# A nanobody against a GntR-family regulator

The target is a GntR-family transcriptional regulator from an unclassified Prevotella, possibly just one domain of it. The site is a helical stretch from target Ala77 to Asp90, together with the loop residues Gln28, Asp74 and Asn75. Every structure and every shift in binding described here is computed, and none has been checked by measurement.

Target sequence: MEFSVNKPIFKQIVDWCLGRIVAGEWQQGQKLPSARELSVEMAVNLHTILKAYEILERNEIIYSRRGMGFFVADNAAGLADNYLRREFFDNELADTFGRLASMGIGPDELSQAYREYLERK

Starting nanobody: QVQLVESGGGLVQPGGSLRLSCVASGFTVGFYLMNWFRQAPGKEREFVAGVNTYRGKTYYADSVKGRFTVSRDDAKNTVYLQMNSLKPEDTGVYYCKRYEIFGSPDLWGQGTQVTVSS

Co-folded model of the target and the binder:
């Protein structure tokens, strides 16, 4: 896995895990790789993997069983989708809205531009 | 006023069916992840089913997969839970939840009781 220099490594690992869950590659009830296994596979410090898993667990996307590791929660796919949307709205979209407001671009103009974009797909 | 109101619960025999409704006021359900949870006496709330935004992708707990169907009617601003082949283990209070996005807080309904008993 290649890591971008523009984003903390642990956040990129969170995004990678969420992507696997959203794509259905990691299904509900499935055991995740141990933090040590993933640390070796990705050549990333163990603490960094554990930090990523802590974020996923705090958001109830994964859960731990004592002595057995981490597992994908039953509602993980929906929560992963919602987490990714929330991150986008709170960061990239919020910054974009600020720029749009300073340019005087209103909701109607923005909505029309987005409708046109969707029609080209 | 922003709220969720569940209805459609009741007493039903094993093998029976019920349809729950979650009517939303003050916001558009299609813009949010909407989940059903249930809570049996003495247990924690557990996820049952959910429907996501935009294209309405659905998600189910393993314990209800194939028996329950979640859906969304955007015209009525309502989320439904069709429960078939009900078992005593499905007994509990069923809650509708709207998940937070873009500054909107999490929102819970008050719940509707489902009892599956002979």
């Amino acid at each position: 896995m290649e890591f971008s220099v523009n984003k903390p490594i642990f956040k990129q690992i969170v995004d990678w895990c969420l992507g696997r869950i959203v794509a259905g590659e990691w299904q509900q009830g499935q055991k995740l790789p141990s933090a040590r296994e993933l640390s070796v596979e990705m050549a990333v410090n163990l603490h960094t993997i554990l930090k990523a898993y802590e974020i996923l667990e705090r958001n109830e996307i994964i859960y731990s069983r004592r002595g057995m590791g981490f597992f994908v929660a039953d509602n993980a796919a929906g929560l992963a989708d919602n987490y990714l949307r929330r991150e986008f709205f709170d960061n990239e979209l919020a910054d974009t809205f600020g720029r749009l407001a300073s340019m005087g671009i209103g909701p109607d103009e923005l909505s029309q531009a987005y409708r046109e974009y969707l029609e080209r797909k | 006023q922003v709220q969720l109101v569940e209805s459609g619960g009741g007493l039903v025999q094993p093998g029976g069916s019920l349809r729950l409704s979650c009517v939303a006021s003050g916001f558009t359900v299609g813009f949010y992840l909407m989940n059903w949870f249930r809570q049996a006496p003495g247990k924690e709330r557990e996820f049952v089913a959910g429907v996501n935004t935009y294209r309405g992708k659905t998600y189910y707990a393993d314990s209800v997969k194939g028996r329950f169907t979640v859906s969304r009617d955007d015209a009525k601003n309502t989320v439904y839970l069709q429960m078939n082949s009900l078992k005593p283990e499905d007994t509990g209070v069923y809650y509708c939840k709207r998940y937070e996005i873009f500054g909107s807080p999490d929102l819970w309904g008050q719940g509707t009781q489902v009892t599956v008993s002979s």

Residues are numbered sequentially along each chain, with no antibody numbering scheme. All swaps are in the binder, and each variant is compared with the parent, the best design up to that point.

## The binding loops along the helix

The first variant is p.Asn52Gln/p.Ile101Thr/p.Phe102Ile. In the starting binder, Asn52 of CDR2 hydrogen-bonds to target Asp81, while Ile101 and Phe102 of CDR3 rest against target Arg85 and Phe89, respectively. Carrying these swaps, the binder is predicted to attach about as firmly as before.

Gln52 keeps the bond and also reaches Arg85, Thr101 shifts to target Arg86, and Ile102 only grazes target Arg86 and Asp90. Gains and losses may cancel, and the parent stays.

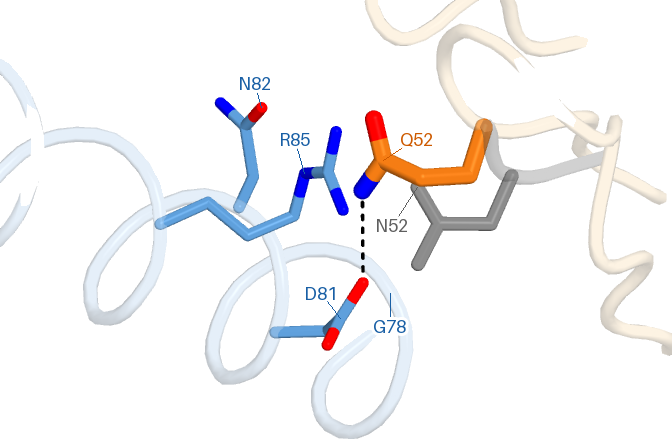
The p.Asn52Gln swap near target Asp81 and Arg85, with the old side chain in gray, the new one in orange and target residues in blue. Each close-up shows one of several predicted models, with close polar atoms joined by dashes; the text counts only contacts that most of the models share.

In p.Leu33Phe/p.Thr53Gly/p.Tyr59Leu, the original Leu33 lies against target Gly78, Leu79 and Asn82. Thr53 hydrogen-bonds to target Arg85, and Tyr59 covers target Ala77 and Gly78 while bonding to Asp81. The predicted interaction suffers badly.

No reliable pose emerges, so the swaps are dropped. A ring at 33 may crowd the helix while the other changes remove polar contacts.

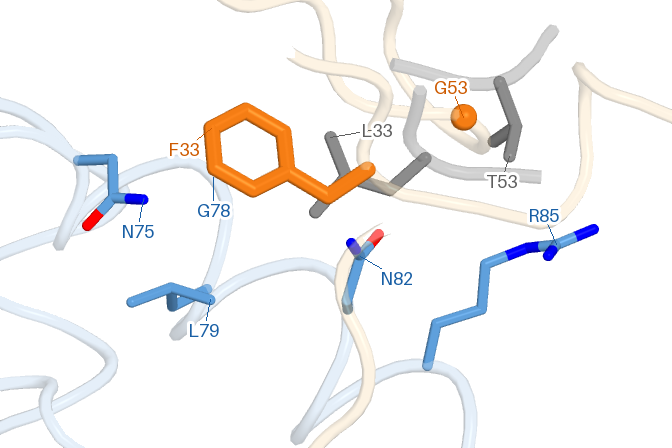
The p.Leu33Phe and p.Thr53Gly swaps with target Gly78, Leu79, Asn82 and Arg85.

Next comes p.Glu100Gly, at a CDR3 residue whose backbone hydrogen-bonds to target Asn82. This swap is expected to raise affinity, and the variant becomes the parent.

Gly100 itself only brushes target Asn82 and Arg86, but the backbones of binder Phe102 and Gly103 now bond to target Asp90. In the framework, Asp62 gains a backbone bond to target Asp74. Glycine takes little room and allows unusual backbone angles, which probably lets the loop settle along the helix.

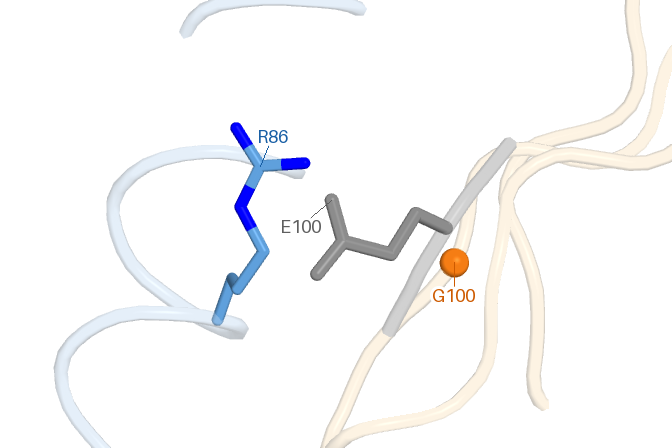
The p.Glu100Gly swap beside target Arg86.

The p.Gly56Asp/p.Tyr59Phe variant changes CDR2, where Gly56 has no lasting target contact and Tyr59 lies over target Ala77 and Gly78. With this pair, the binder is predicted to hold on more firmly, and both swaps are carried forward.

Phe59 covers the same small residues, a surface that suits a nonpolar ring, and Asp56 makes no steady contact. Nearby, binder Tyr54 now hydrogen-bonds to target Asp81 and leans on Asp81 and Arg85. The gain may come from a repositioned CDR2, though neither swap can be credited alone.

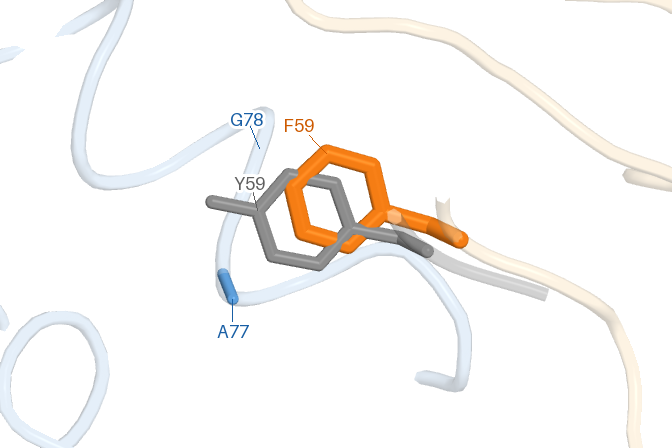
The p.Tyr59Phe swap with target Ala77 and Gly78.

In p.Gly30Asn/p.Ile101Val/p.Pro105Arg, only Ile101 starts with a steady contact, which in this parent is with target Arg86. The modelled interaction benefits, and all three swaps join the parent.

Val101 nestles against target Arg85, Arg86 and Phe89, and the backbone of binder Gly100 bonds to target Asn82. The shorter valine plausibly fits better among the arginine stems and the ring. Asn30 and Arg105 make no steady contact, but they could matter through loop shape.

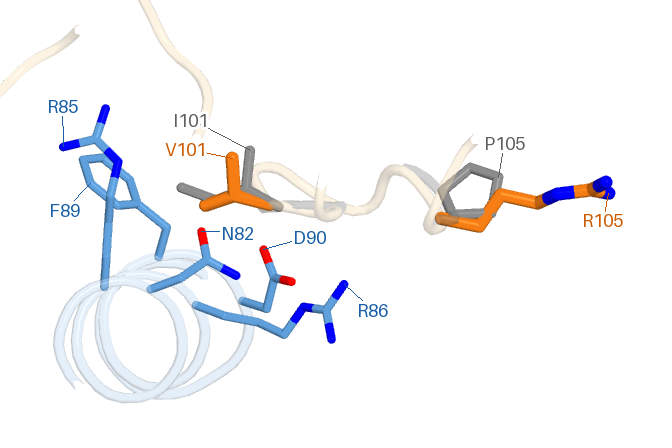
The p.Ile101Val and p.Pro105Arg swaps with target Arg85, Arg86 and Phe89.

## Around target Asp81 and Phe89

The p.Tyr54Val/p.Arg55Tyr/p.Phe102Gln variant touches both of these areas. Tyr54 hydrogen-bonds to target Asp81 and Arg55 forms a salt bridge with it, while Phe102 meets target Phe89 and bonds to Asp90 through its backbone. These swaps are expected to lower affinity sharply and are not kept.

Val54 still touches Arg85, Tyr55 touches Asp81 and Gln102 touches Phe89, but their polar bonds are gone. Binder Val101 also slips off target Arg85 and Arg86. Mere contact seems a poor substitute for pairing with the aspartates.

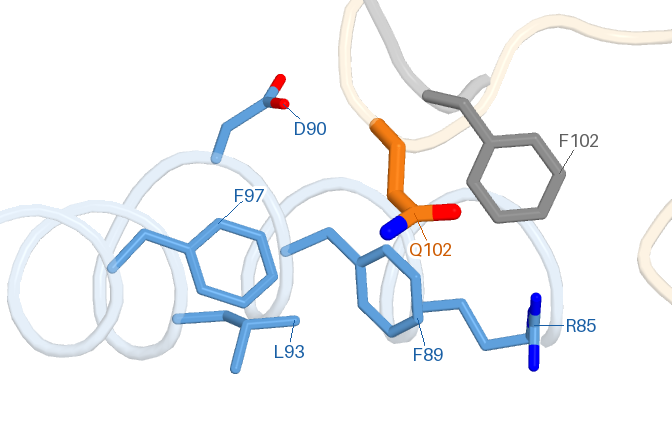
The p.Phe102Gln swap with target Arg85, Phe89 and Asp90.

The p.Phe31Gln swap replaces a CDR1 ring that only skims target Arg85. Carrying it, the binder is predicted to attach far less firmly, so the parent stands.

Gln31 has no steady contact, and binder Asn52 and Tyr54 both lose their hydrogen bonds to target Asp81. Phe31 may brace the neighbouring CDR2, which would make it important despite its slight contact with the target.

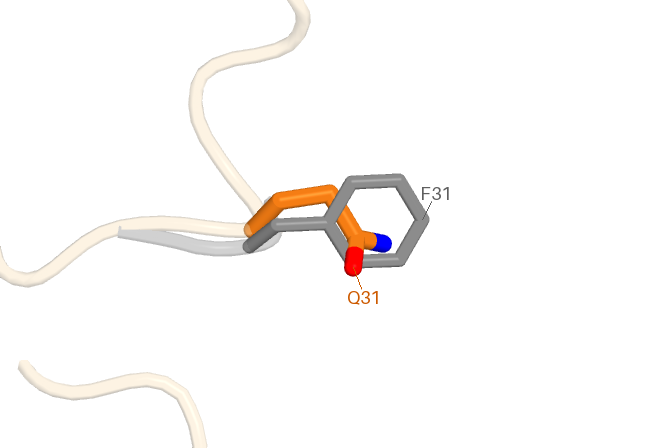
The p.Phe31Gln swap, with the old binder laid onto the new pose and no target residue near enough to draw.

With p.Asn35Phe/p.Phe102Tyr/p.Ser104Phe, the Phe102 ring at target Phe89 gains a hydroxyl. Asn35 and Ser104, which lightly touch target Asn75 and Arg86 respectively, become aromatic. The computed interaction suffers greatly, and the variant is set aside.

The complex has no dependable pose. The added bulk may not fit, but tyrosine at 102 cannot be judged separately.

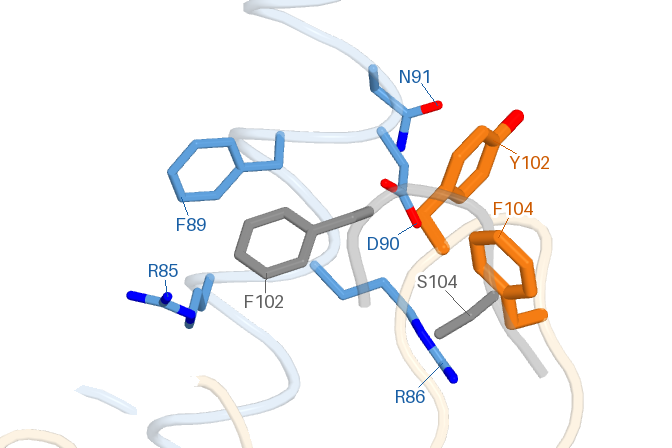
The p.Phe102Tyr and p.Ser104Phe swaps near target Arg86, Phe89 and Asp90, with the variant laid onto the parent's pose.

## Target Leu79 and the length of the helix

In p.Arg55Tyr/p.Tyr99Arg/p.Gly103Leu, the outgoing residues supply the salt bridge to target Asp81, packing against target Leu79 and a backbone bond to target Asp90, in that order. The combination is expected to cut affinity steeply and is discarded.

The binder finds no convincing placement. Plausibly, a charge is unwelcome against Leu79, Asp81 misses its partner, or leucine restricts the CDR3 turn.

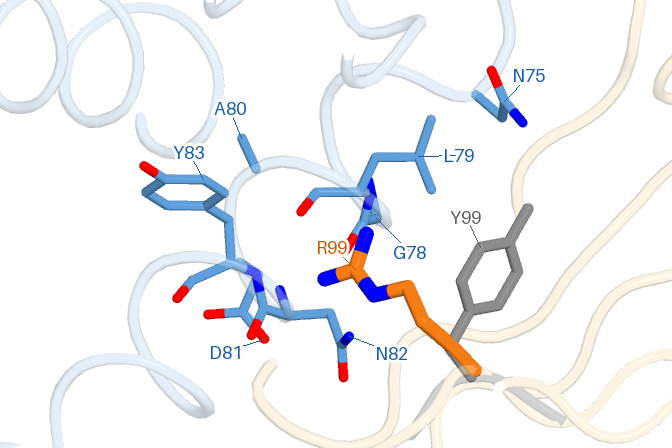
The p.Tyr99Arg swap near target Leu79 and Asn82, with the variant laid onto the parent's pose.

The p.Leu33Ser/p.Tyr54Trp/p.Gly103Lys variant alters Leu33 at target Gly78, Leu79 and Asn82, Tyr54 at target Asp81 and Arg85, and Gly103 at target Asp90. The binder is predicted to grip much less firmly, and the parent is retained.

Its pose is too uncertain to read contacts from. Serine probably leaves a gap where leucine fitted, and tryptophan lacks tyrosine's hydroxyl. Any attraction between lysine and Asp90 does not appear to compensate.

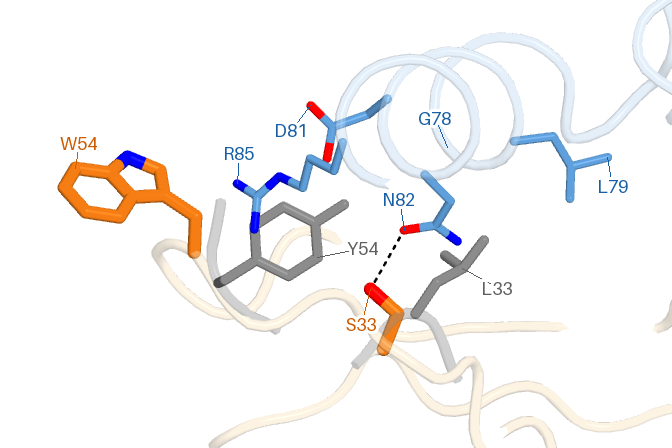
The p.Leu33Ser and p.Tyr54Trp swaps with target Gly78, Leu79, Asp81 and Arg85.

## The charged residues and the CDR3 tip

In p.Arg55His/p.Phe102Ile/p.Asp106Gln, Arg55 and Asp106 begin in salt bridges with target Asp81 and Arg86, and Phe102 sits at target Phe89 and Asp90. The predicted interaction suffers heavily, so none of these is adopted.

His55 manages a hydrogen bond to Asp81, but Gln106 has no steady partner. Ile102 touches Phe89 without bonding to Asp90, and binder Val101 leaves Arg86. Losing the charge pairs probably accounts for part of the drop.

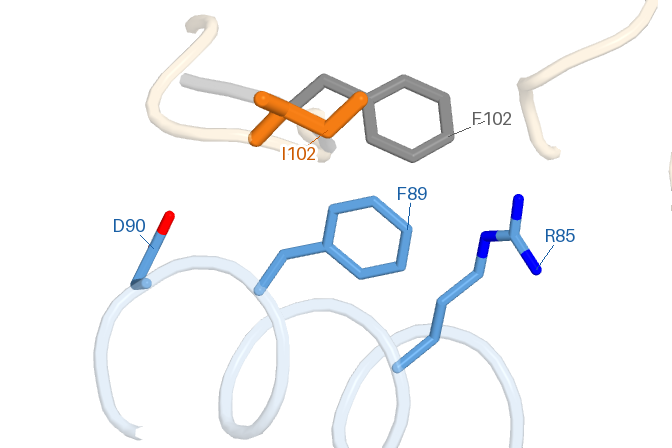
The p.Phe102Ile swap with target Arg85, Phe89 and Asp90.

On its own, p.Phe102Val changes the residue that packs against target Phe89 and offers its backbone to Asp90. It is expected to lower affinity, and phenylalanine stays.

Val102 still reaches Phe89, yet neither it nor binder Gly103 bonds to Asp90, and binder Val101 loses target Arg86. The phenylalanine ring seems to position the whole loop tip. That could explain why isoleucine was tolerated in the first variant, whose parent had no Asp90 bonds to lose.

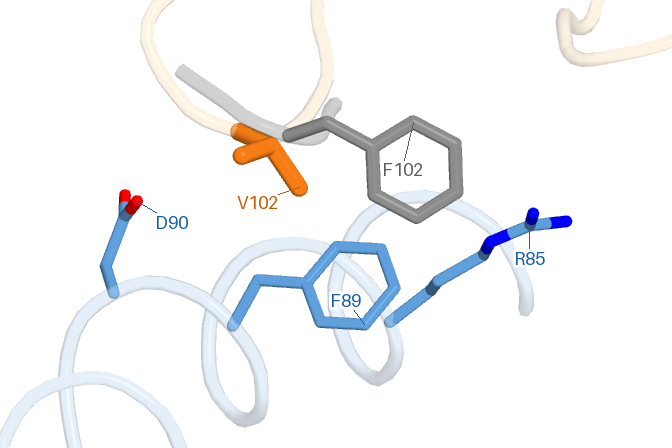
The p.Phe102Val swap with target Arg85, Phe89 and Asp90.

## The side chains flanking the helix

The p.Tyr54Thr/p.Tyr99Ile/p.Val101Ser variant replaces the tyrosines at target Asp81 and Leu79, along with the valine among target Arg85, Arg86 and Phe89. So changed, the binder is predicted to attach far more weakly, and the parent remains.

No trustworthy pose results. All three side chains shrink, which likely leaves too little surface against the helix.

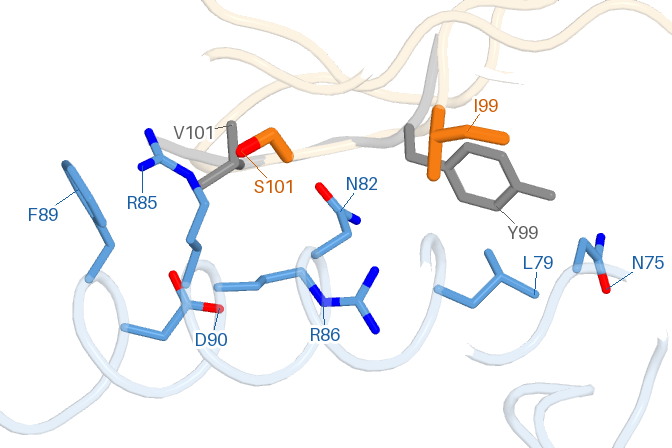
The p.Val101Ser and p.Tyr99Ile swaps with target Leu79, Arg85, Arg86 and Phe89.

In p.Phe31Met/p.Leu33Ser, Phe31 starts at the fringe of target Arg85, and Leu33 against target Gly78, Leu79 and Asn82. The modelled interaction suffers severely, and the pair is rejected.

The binder cannot be placed with confidence. Flexible methionine may not brace CDR2 as a ring does, and serine offers little to Leu79.

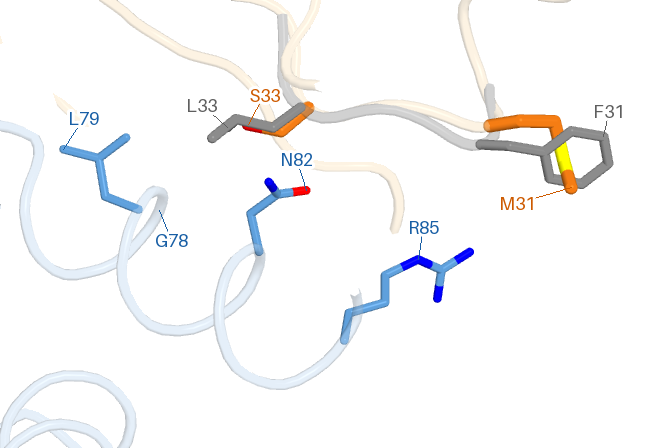
The p.Leu33Ser and p.Phe31Met swaps near target Gly78, Leu79 and Arg85, with the variant laid onto the parent's pose.

## CDR3 at target Asn82 and Arg86

In p.Tyr54Ile/p.Gly100Lys/p.Val101Ala, Tyr54 starts out bonded to target Asp81, and Gly100 is bonded through its backbone to target Asn82 and Arg86. Val101 lies among the target's arginines and Phe89. These swaps are expected to reduce affinity greatly and go no further.

The pose is again unresolved. Lysine would bring bulk and like charge close to Arg86, while isoleucine has no hydroxyl for Asp81 and alanine fills less space.

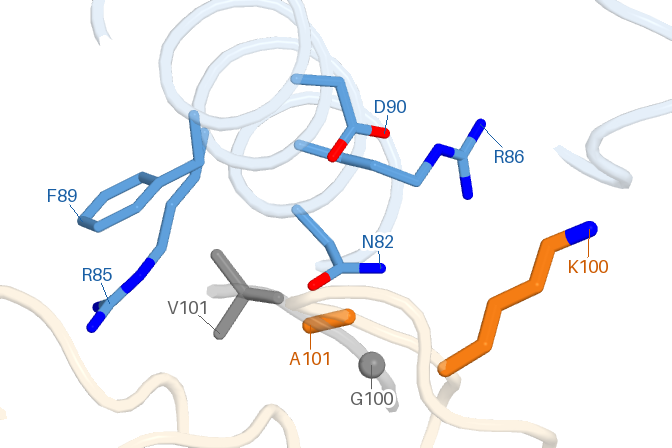
The p.Val101Ala and p.Gly100Lys swaps with target Asn82, Arg85, Arg86 and Phe89.

The p.Val101Thr/p.Phe102Ile variant changes the neighbours that share target Phe89, with Val101 also touching target Arg85 and Arg86. Carrying both swaps, the binder is predicted to attach less firmly, so the parent holds.

Thr101 only grazes target Asn82 and Arg86. Ile102 keeps Phe89, but the backbone bonds from binder positions 102 and 103 to target Asp90 vanish. This resembles p.Phe102Val, so threonine's share of the loss is unclear.

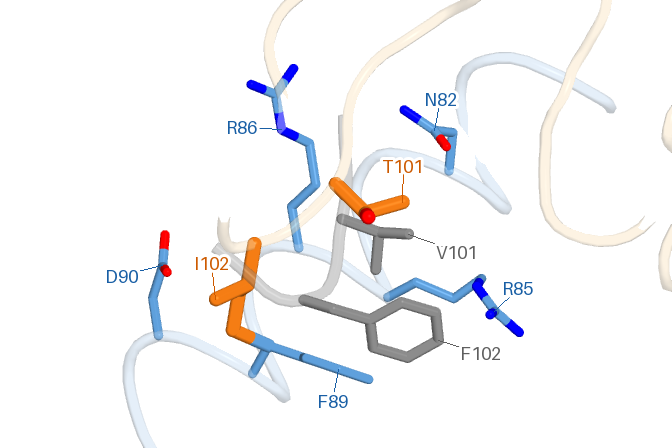
The p.Val101Thr and p.Phe102Ile swaps with target Arg85, Arg86, Phe89 and Asp90.

In p.Tyr99His/p.Gly100Gln, Tyr99 begins against target Leu79, and Gly100 with its backbone bonded to target Asn82 and Arg86. The predicted interaction suffers markedly, and neither swap is kept.

There is no credible pose. Histidine is a smaller, more polar partner for leucine, and glutamine may bring back the constraint that removing glutamate seemed to relieve.

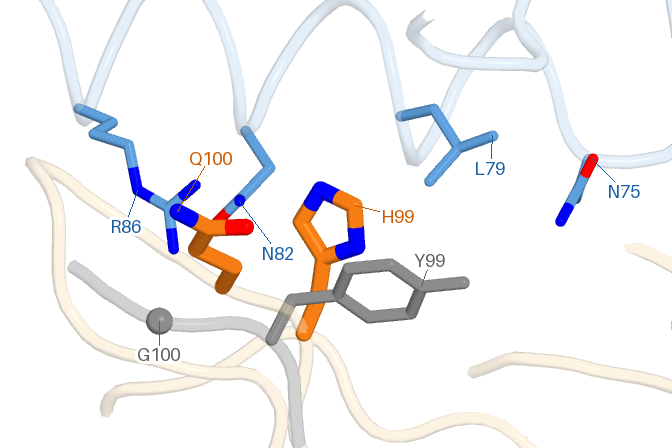
The p.Tyr99His and p.Gly100Gln swaps near target Leu79, Asn82 and Arg86, with the variant laid onto the parent's pose.

## The assembled interface

The best design carries p.Gly30Asn/p.Gly56Asp/p.Tyr59Phe/p.Glu100Gly/p.Ile101Val/p.Pro105Arg. It is predicted to bind far better than the starting nanobody, with moderate confidence in the modelled interface.

Final sequence: QVQLVESGGGLVQPGGSLRLSCVASGFTVNFYLMNWFRQAPGKEREFVAGVNTYRDKTFYADSVKGRFTVSRDDAKNTVYLQMNSLKPEDTGVYYCKRYGVFGSRDLWGQGTQVTVSS

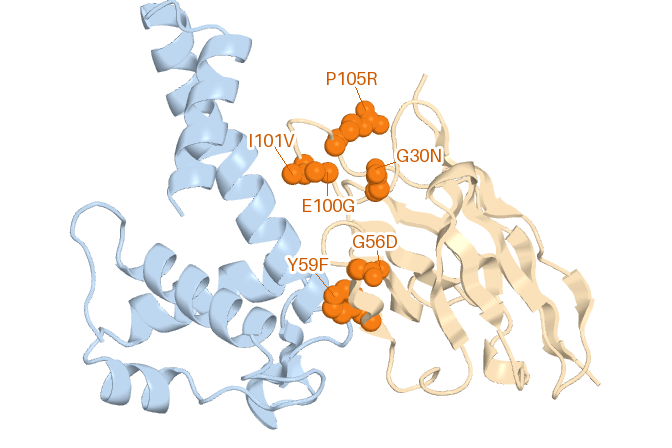
The final complex, with the target in pale blue, the binder in pale orange and side chains that differ from the start as orange spheres.

## What this target wants

The predictions favor nonpolar cover at the start of the helix: binder Leu33 and Tyr99 against target Leu79, and Phe59 over target Ala77 and Gly78. Target Asp81 is best served by hydrogen bonds from binder Asn52 and Tyr54 and a positive charge at 55, while target Arg86 pairs with a negative charge at 106. In the framework, Phe47 meets target Asp74 and Asn75, and Tyr60 and Asp62 bond to target Gln28, although Asp62 sits near the like charge of Asp74.

In CDR3, they favor glycine at 100, a compact nonpolar residue at 101, phenylalanine at 102 and glycine at 103. This arrangement covers target Phe89 and lets the backbone bond to target Asn82, Arg86 and Asp90.

The clearest things to avoid, from single swaps, are trading Phe31 for glutamine and shrinking Phe102 to valine. Variants that put a long side chain back at 100, break the salt bridges, or replace Leu33, Tyr54 or Tyr99 are also predicted to bind worse, though those swaps always come in combination.